# Design review: a two-helix binding face against a CENP-V/GFA domain protein

The target is the CENP-V/GFA domain-containing protein from *Sporothrix schenckii*, possibly a single domain of it. Proteins of this family typically hold zinc through cysteines.

Target sequence: MATLPPPAPPFRGRCQCGHIQYTLTARPRRVIQCHCTDCQRTGGSDYQIMAEYRVEDVVVEDPLSHWKIYTIREGTRSGQPKEKHFCGHCGCVLWTVAMKDRGELRLVRTSLVEGGLQLFPPTQVQFK

The site is mostly strand, with nearby loops and a short helical stretch. Its nonpolar patches include Val59, Trp67, Ile69 and Pro10, and its acidic side chains include Glu56, Glu61, Asp62 and Glu83.

The binder is an 84-residue minibinder that meets this surface with its third and fourth helices.

Starting binder sequence: MKDLTYEEIEEKVKDPETVRRMIRELERLDPNSEEAVRFLRRQQNLFRRFLNENKDEAAAELYRRLNELISRFSAPYVEALRRQ

Modelled complex:
């Protein structure tokens, strides 16, 4: 069977209510299936699948100012804070930012990206 | 155009003339400049973090303006990517 070329950016995502939308303008650096406790709590399942992006490759549109940040300061594996970015209107978590990376990377939940579960299969598994 | 720091936001937004000047400077940005687009995204993120901890109507106005410009400036770039 001939291989198909991988899909090219852009990729489009949104929170559940659609008031926050974003465009991924590059391929992800890697795709992580993470089983740590924080990912289980955030996703309400055994794991989350997250695509790793530089902040510069995520164009965010937040015309209603619903983008909110919740900071986890204690109990993180790295000892550094982690931020969960979410929609304050619908509660949907968009991405995680670990301050061990100085805020330069976003771990974007692939389930919120159009076609994302098929487009971004995990390239590594952590903590299982 | 010069990036603000988190600490500078509170001081600068106290003066309405400064806010009006900042809005005018934003309105003159070149929509075809990659530097301008990257600047807008950095400032959007900075103001989002500030507003997460602070209620400030002038900062909120600047944030709304940043989002309007990001939507306009990004549309042609995103369309060009789709055509590829």
């Amino acid at each position: 069977m001939a291989t198909l070329p991988p899909p090219a950016p852009p990729f489009r995502g949104r929170c559940q209510c659609g008031h926050i939308q974003y465009t991924l303008t590059a391929r992800p650096r890697r795709v992580i299936q993470c089983h740590c406790t924080d990912c289980q709590r955030t996703g309400g399942s055994d794991y989350q699948i997250m695509a790793e992006y530089r902040v510069e490759d995520v164009v965010v549109e937040d015309p209603l100012s619903h983008w909110k940040i919740y900071t986890i300061r204690e109990g993180t594996r790295s000892g550094q804070p982690k931020e969960k970015h979410f929609c304050g209107h619908c509660g949907c978590v968009l991405w995680t930012v670990a301050m061990k990376d100085r805020g330069e990377l976003r771990l974007v939940r692939t389930s919120l990206v159009e076609g994302g579960l098929q487009l971004f299969p995990p390239t590594q598994v952590q903590f299982k | 155009m010069k990036d603000l720091t988190y600490e500078e936001i509170e001081e600068k937004v106290k003066d309405p003339e400064t806010v009006r000047r900042m809005i005018r400077e934003l309105e003159r940005l070149d929509p075809n400049s990659e530097e301008a687009v990257r600047f807008l995204r950095r400032q959007q993120n900075l103001f989002r973090r500030f507003l997460n901890e602070n209620k400030d109507e002038a900062a909120a106005e600047l944030y709304r303006r940043l989002n309007e410009l990001i939507s306009r400036f990004s549309a042609p770039y995103v369309e060009a990517l789709r055509r590829q």

Nothing here was measured: the structures are models, and each reported effect rests on how a structure prediction model scored the interface.

In the starting design, helix 3 of the binder ran past Glu56, Val59, Trp67 and Ile69, while helix 4 covered Asp62, Glu61 and the Pro10 and Thr23 region. Each variant below was built on the working design of the moment.

## Arginine 41 to lysine, arginine 48 to asparagine, tyrosine 63 to phenylalanine, leucine 81 to threonine

Here's what these four substitutions were predicted to do to the binder: they lowered affinity by a large margin. The working design stayed as it was. Binder Arg48 had paired with target Asp62 and hydrogen-bonded to Ser65 and the backbone of Trp67; Tyr63 had also hydrogen-bonded to Asp62. Arg41 had reached the backbone of Glu56, and Leu81 had lain against Pro10 and Thr25. The variant had no reliable modelled placement, so its new contacts cannot be read. Losing the positive charge opposite Asp62 may have contributed, but the four changes cannot be separated.

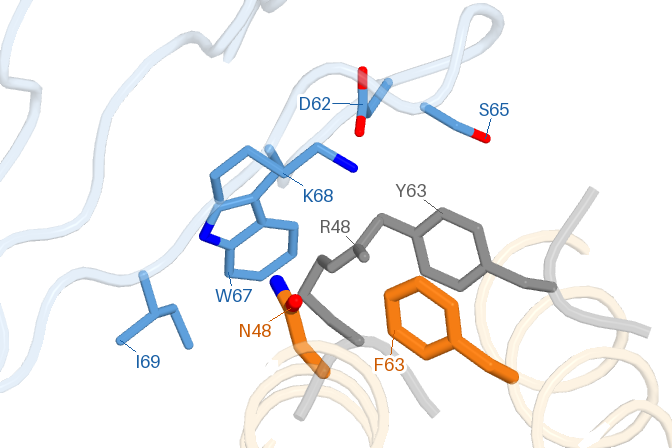
Close-up of arginine 48 to asparagine and tyrosine 63 to phenylalanine, with the old side chains in gray, the new ones in orange and target residues, including Asp62, Ser65 and Trp67, in blue. These views use one predicted model apiece and draw its polar contacts as dashes; the text follows the consensus of the predictions, so the two can differ.

## Arginine 41 to histidine, asparagine 45 to isoleucine, serine 71 to glutamate, leucine 81 to tryptophan

As a result of this set, predicted affinity toward the target was lost, again by a large margin, and the set was dropped. His41 bonded to the backbone of Val55 instead of Glu56, Ile45 settled on Trp67 and His85, and Trp81 spread over Pro10, Phe11 and Arg12. Against those new contacts, Ser71's hydrogen bond to Glu61 vanished when glutamate replaced it, and the binder shifted, costing Arg48 its links to Asp62 and Ser65. Placing a negative charge near Glu61 probably did not help, though no single change can be blamed.

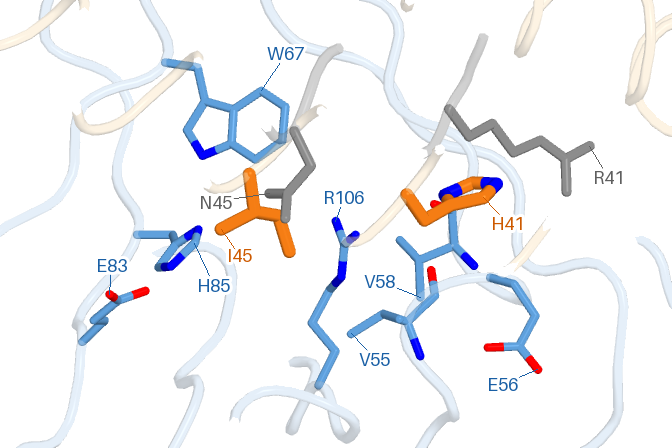
Close-up of arginine 41 to histidine and asparagine 45 to isoleucine, with target residues including Val55, Glu56, Trp67 and Arg106.

## Arginine 48 to phenylalanine, asparagine 52 to serine, asparagine 67 to glutamine, tyrosine 77 to lysine

With these four substitutions in place, the binder was predicted to fall far short of the working design, which was kept. Asn52 had hydrogen-bonded to the backbone of Ile69 and Asn67 to that of Asp62, while Tyr77 had rested on Thr25 and Arg48 had held Asp62. The model could not settle where the variant sat. Phenylalanine cannot replace arginine's charge or hydrogen bonds, a plausible part of the loss, but the other three changes are tangled up with it.

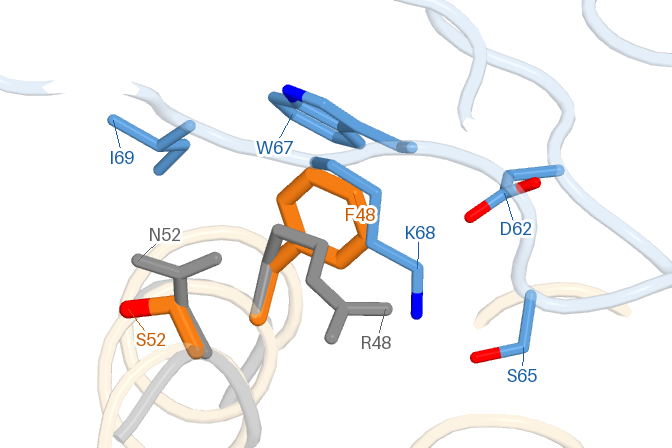
Close-up of arginine 48 to phenylalanine and asparagine 52 to serine, laid onto the earlier design's pose, with target residues including Asp62, Trp67 and Ile69.

## Arginine 41 to leucine

Carrying leucine 41, the binder was predicted to be improved in binding over the working design, and it became the new one. Arg41 had bonded to the backbone of Glu56 and lain on Val59; Leu41 gave up the hydrogen bond but touched both residues. Nearby, Arg38 now met Glu56 and Asn45 met Val55, whereas Arg48 lost its contacts with Asp62 and Ser65. A nonpolar side chain probably suits Val59 better than a charged one, enough here to outweigh those losses.

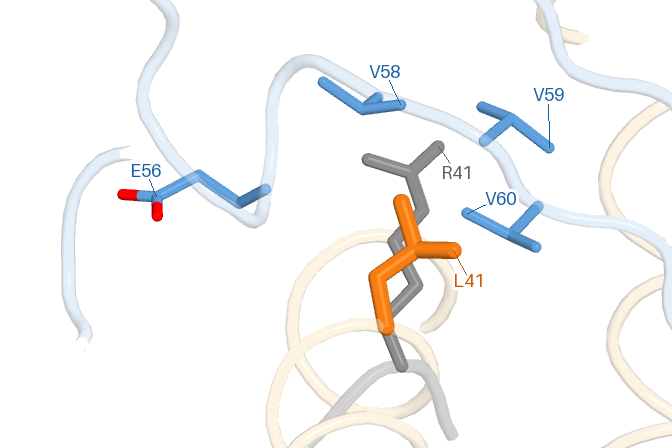
Close-up of arginine 41 to leucine, with target residues including Glu56, Val59 and Val60.

## Proline 76 to valine

Here's what valine 76 was predicted to do to this binder: it left affinity about unchanged. The substitution was not carried forward. This helix 4 position had no steady contact with the target before or after. Elsewhere, Arg48 regained a hydrogen bond to Ser65 and Tyr63 touched Asp62 and Ser65, while Leu81 lost Pro10. Those small rearrangements brought no clear net benefit.

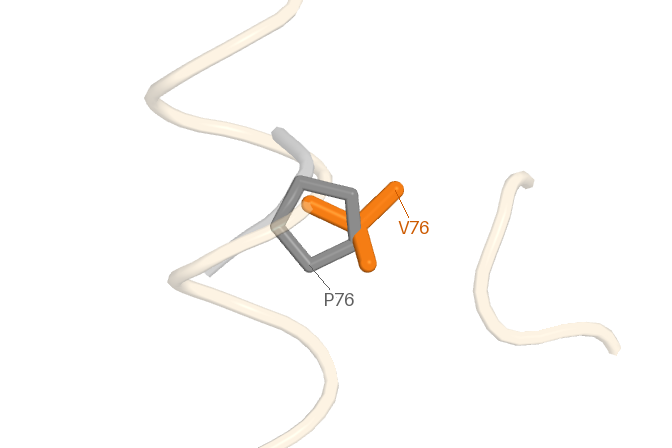
Close-up of proline 76 to valine, where no target residue lies close enough to be drawn.

## Arginine 38 to isoleucine

As a result of isoleucine 38, predicted affinity was neither gained nor lost to any clear degree, and the working design kept its arginine. Arg38 had touched Glu56 and formed a salt bridge with Asp57; Ile38 kept only the contact with Glu56. That ion pair, at the start of the contacting stretch of helix 3, probably contributed little.

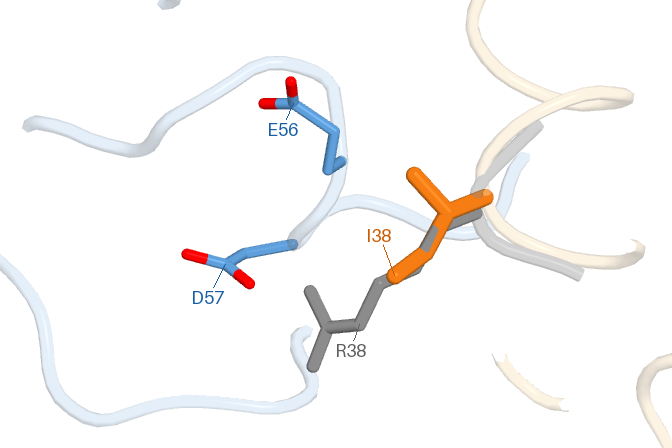
Close-up of arginine 38 to isoleucine, with target residues Glu56 and Asp57.

## Leucine 41 to lysine, glutamine 44 to isoleucine, glutamate 53 to aspartate, valine 78 to isoleucine

With this set in place, the binder was predicted to underperform the working design, and the set was rejected. Lys41 still touched Glu56 but no longer Val59. Ile44 lost both the hydrogen bond to the backbone of Val60 and the contact with Trp67 that Gln44 had made, and Asp53 no longer reached target Arg73. Ile78 kept Pro10 and Thr23. Isoleucine's inability to hydrogen-bond through its side chain may explain part of the loss, but the pose also moved and the effects remain mixed.

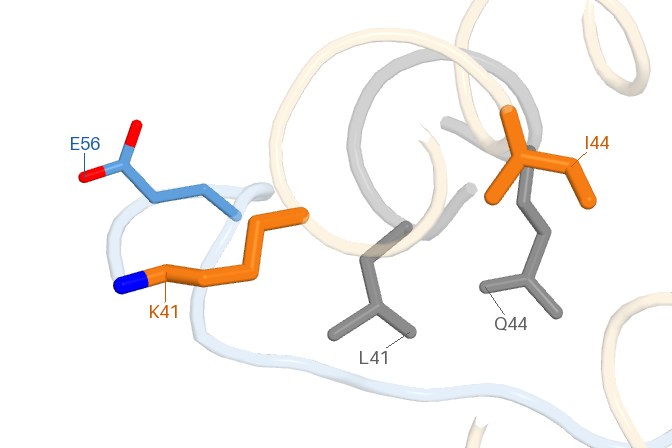
Close-up of leucine 41 to lysine and glutamine 44 to isoleucine, with the old binder laid onto the new pose and target residue Glu56 drawn.

## Serine 74 to leucine

Carrying leucine 74, the binder was predicted to be improved in binding relative to the working design, and the substitution was carried forward. Ser74 had made only slight contact with Val59; Leu74 lay against both Val59 and Thr23. Arg48 regained its hydrogen bond to Ser65 and Tyr63 its contact with Asp62, while Glu53 lost its salt bridge with Arg73. The larger nonpolar side chain probably filled space beside Val59 that serine had left open.

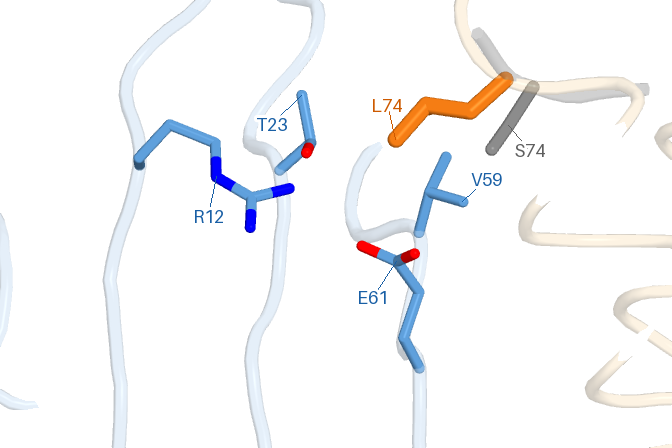
Close-up of serine 74 to leucine, with target residues including Thr23, Val59 and Glu61.

## Arginine 38 to asparagine, leucine 41 to glutamate, arginine 49 to glutamine, tyrosine 63 to asparagine

Here's what this set was predicted to do to the binder: it lowered affinity greatly. The working design was unchanged. Leu41 had covered Glu56 and Val59, Arg49 had formed a salt bridge with Glu83, and Tyr63 had bonded to Asp62 and leaned on Ser65; Arg38 had made little contact. No dependable pose emerged to show what replaced them. Glutamate 41 would put a negative charge near Glu56, a likely handicap, though its share of the loss is unknown.

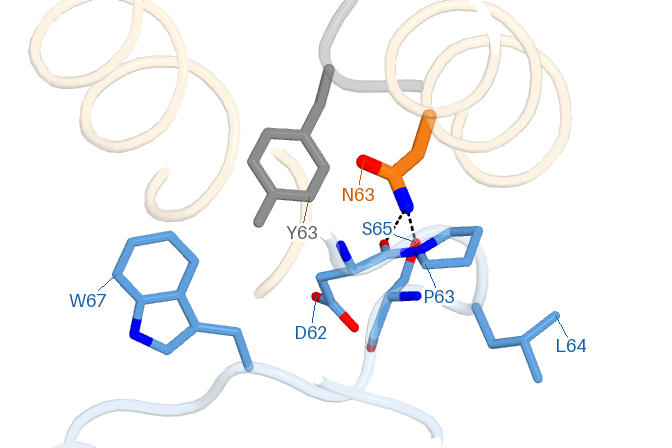
Close-up of tyrosine 63 to asparagine, with target residues including Asp62, Ser65 and Trp67.

## Arginine 49 to tyrosine

As a result of tyrosine 49 alone, much predicted affinity was lost, and arginine stayed. The salt bridge with Glu83 gave way to contacts with Glu83 and Ile69. The binder also shifted, and Arg48 lost Ser65, Asn52 lost its contact with Ile69, and Val78 lost Pro10. Disruption of these neighbors may matter more than the contacts tyrosine made itself.

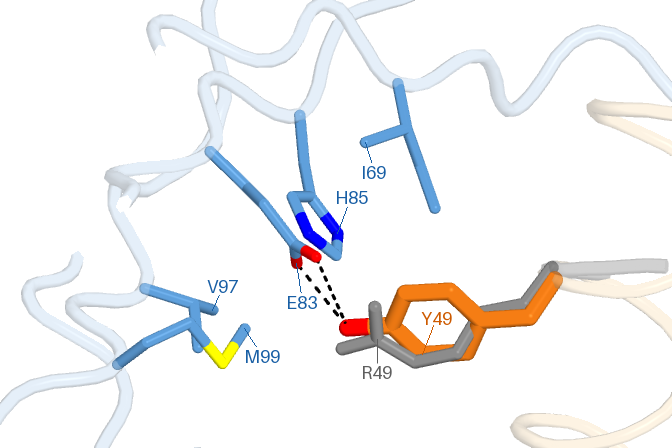
Close-up of arginine 49 to tyrosine, with target residues including Ile69, Glu83 and His85.

## Tyrosine 63 to phenylalanine

With phenylalanine 63 in place, the binder was predicted to do far worse than the working design, so tyrosine was retained. This substitution removes only a hydroxyl group, yet the hydrogen bond to Asp62 and the contacts with Asp62 and Ser65 all went. The pose moved, and Asn67 lost its hold on Asp62 as well. Tyrosine's polar group therefore appears important beside this acidic residue.

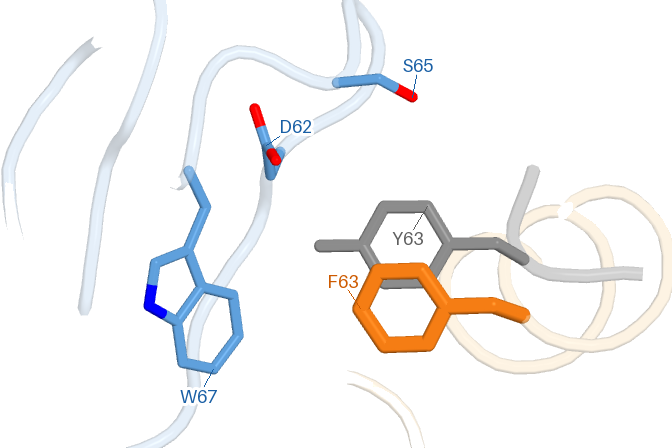
Close-up of tyrosine 63 to phenylalanine, with target residues Asp62, Ser65 and Trp67.

## Arginine 65 to lysine

Carrying lysine 65, the binder was predicted to be about unchanged in binding relative to the working design, which kept arginine. Neither side chain made steady contact with the target, and both are positively charged, so a small effect is unsurprising.

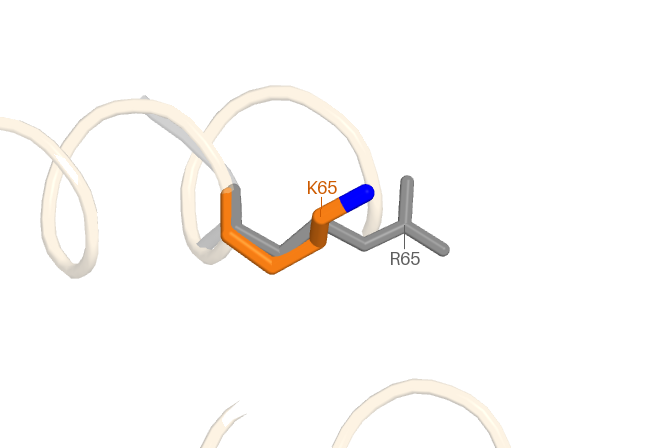
Close-up of arginine 65 to lysine, where no target residue lies close enough to be drawn.

## Aspartate 3 to glutamate, valine 37 to phenylalanine, arginine 49 to tyrosine, valine 78 to isoleucine

Here's what these four substitutions were predicted to do together: they raised affinity, and all four entered the working design. Phe37 gained contact with Val59, where Val37 had none. Tyr49 again touched Ile69 and Glu83, this time with a hydrogen bond to Glu83. Ile78 stayed on Pro10, and residue 3 remained away from the target. Leu74 lost Thr23 but kept Val59. Tyrosine 49 had done badly alone, so its value seems to depend on its companions; which of them mattered is unresolved.

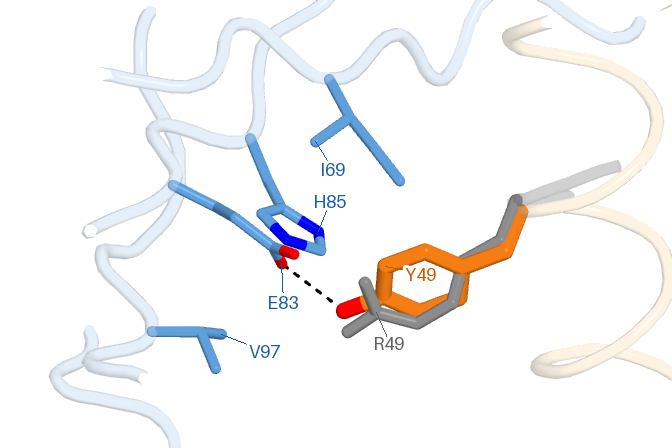
Close-up of arginine 49 to tyrosine within the four-substitution variant, with target residues including Ile69, Glu83 and His85.

## Asparagine 45 to glutamine

As a result of glutamine 45, predicted affinity was neither clearly gained nor lost, and asparagine was kept. Both side chains hydrogen-bonded to target Arg106. They carry the same amide group, so the extra length was probably tolerated.

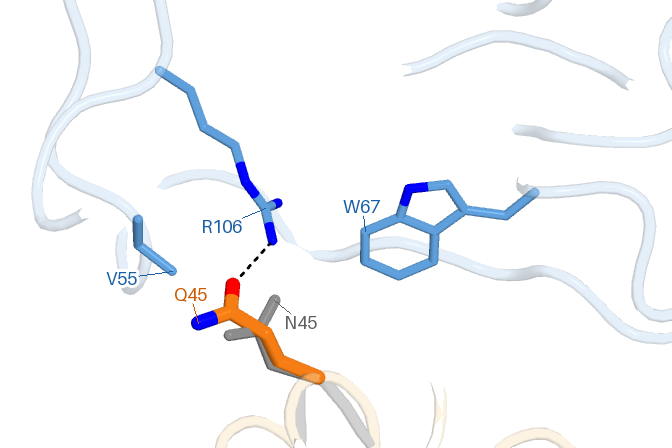
Close-up of asparagine 45 to glutamine, with target residues Val55, Trp67 and Arg106.

## Asparagine 67 to aspartate

With aspartate 67 in place, the binder was predicted to fall far behind the working design, and asparagine remained. Asn67 had hydrogen-bonded to the backbone of Asp62 and lain against that residue. The variant's placement was too uncertain to show new contacts. Repulsion between two negative charges is a reasonable explanation.

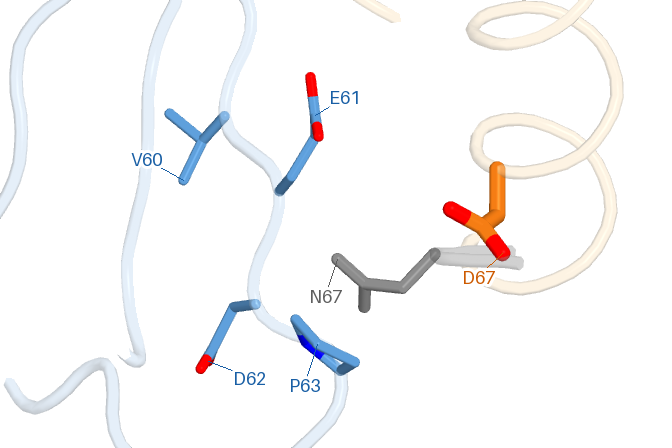
Close-up of asparagine 67 to aspartate, with target residues including Val60, Glu61 and Asp62.

## Glutamine 44 to methionine, tyrosine 49 to phenylalanine, leucine 74 to phenylalanine, isoleucine 78 to tyrosine

Carrying this set, the binder was predicted to be severely impaired in binding relative to the working design, and none of it was kept. Phe74 reached Thr23, Thr25 and Val59, and Tyr78 touched Pro10 and Thr23. Met44, however, lost Val60 and Trp67, Phe49 lost the hydrogen bond to Glu83, and Arg48 lost its polar contacts as the pose shifted. Added aromatic contact evidently did not make up for the lost polar ones, though the responsible change is unclear.

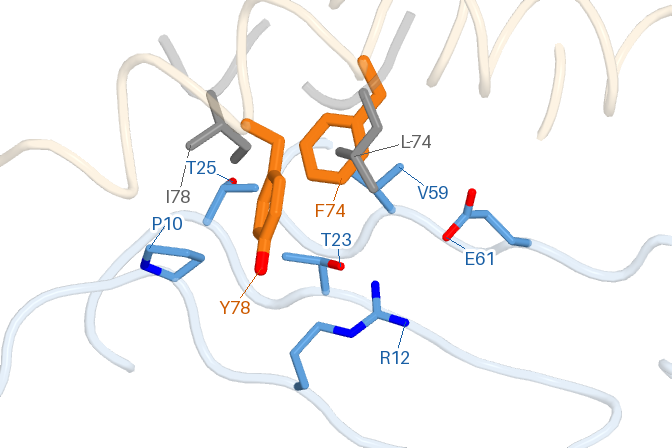
Close-up of leucine 74 to phenylalanine and isoleucine 78 to tyrosine, with target residues including Pro10, Thr23 and Val59.

## Arginine 48 to methionine, isoleucine 70 to tyrosine, serine 71 to glutamate, isoleucine 78 to leucine

Here's what this set was predicted to do to the binder: it lowered affinity by a large margin, leaving the working design in place. Arg48 had held Asp62, Ser65 and Trp67, Ser71 had bonded to Glu61, and Ile78 had covered Pro10; Ile70 had made only slight contact. The model gave no trustworthy position for the variant. Methionine lacks arginine's charge, which may have hurt near Asp62, but the set does not isolate that effect.

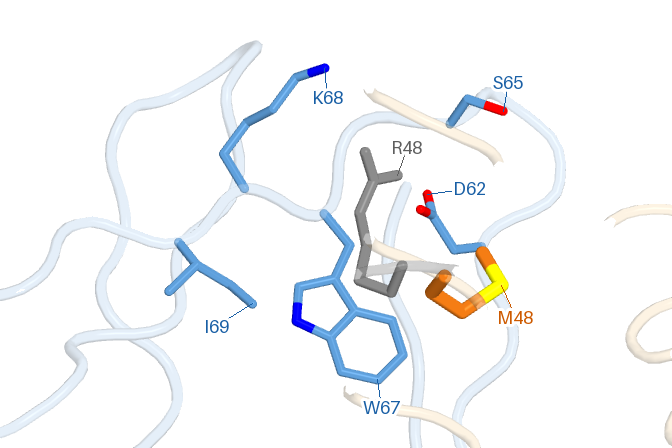
Close-up of arginine 48 to methionine, with target residues including Asp62, Ser65 and Trp67.

## The final design

The best design overall was the working design left after the last variant. It carried leucine 41, leucine 74, glutamate 3, phenylalanine 37, tyrosine 49 and isoleucine 78, and was predicted to bind far better than the start, with a confidently modelled interface.

Final binder sequence: MKELTYEEIEEKVKDPETVRRMIRELERLDPNSEEAFRFLLRQQNLFRYFLNENKDEAAAELYRRLNELISRFLAPYIEALRRQ

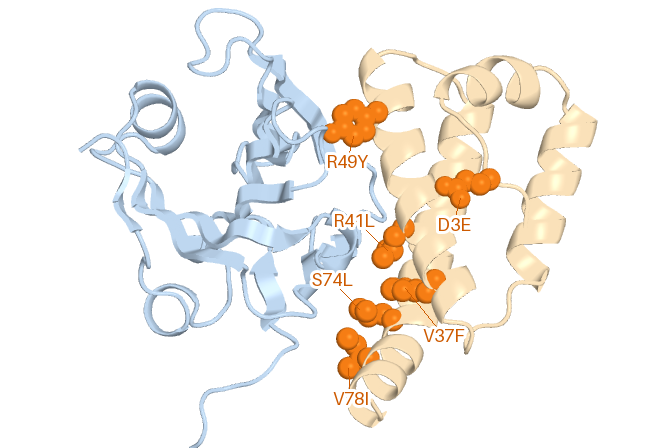
The whole final complex, with the target in pale blue, the binder in pale orange and the side chains that differ from the start as orange spheres.

## What this target wants from a binder

The predictions favored a nonpolar center with polar anchors around it. Near Val59, leucine was favored at positions 41 and 74, each supported by a single substitution. Charged residues at 41 and phenylalanine at 74 appeared only in losing sets, so the case against them is weaker. Phenylalanine 37 also reached Val59, but its own contribution was never isolated.

Around Asp62, the clearest advice is to keep Tyr63 and Asn67: phenylalanine at 63 and aspartate at 67 each brought a large predicted loss alone. Arg48 looks equally worth keeping for its charge and hydrogen bonds, although its replacements were all tested in company. The same caution applies to Gln44, which bonds to the backbone of Val60, to Asn52, which bonds to that of Ile69, and to Ser71, where glutamate would face Glu61.

Position 49, beside Glu83, depended on context: tyrosine lost alone but belonged to a winning set. At position 78, isoleucine sat well on Pro10 without proven benefit of its own. Positions 38, 45, 65 and 76 tolerated the single substitutions tried, so they offer room for change but little sign of gain. Above all, the predictions warned against trading polar contacts around Asp62 for extra nonpolar surface.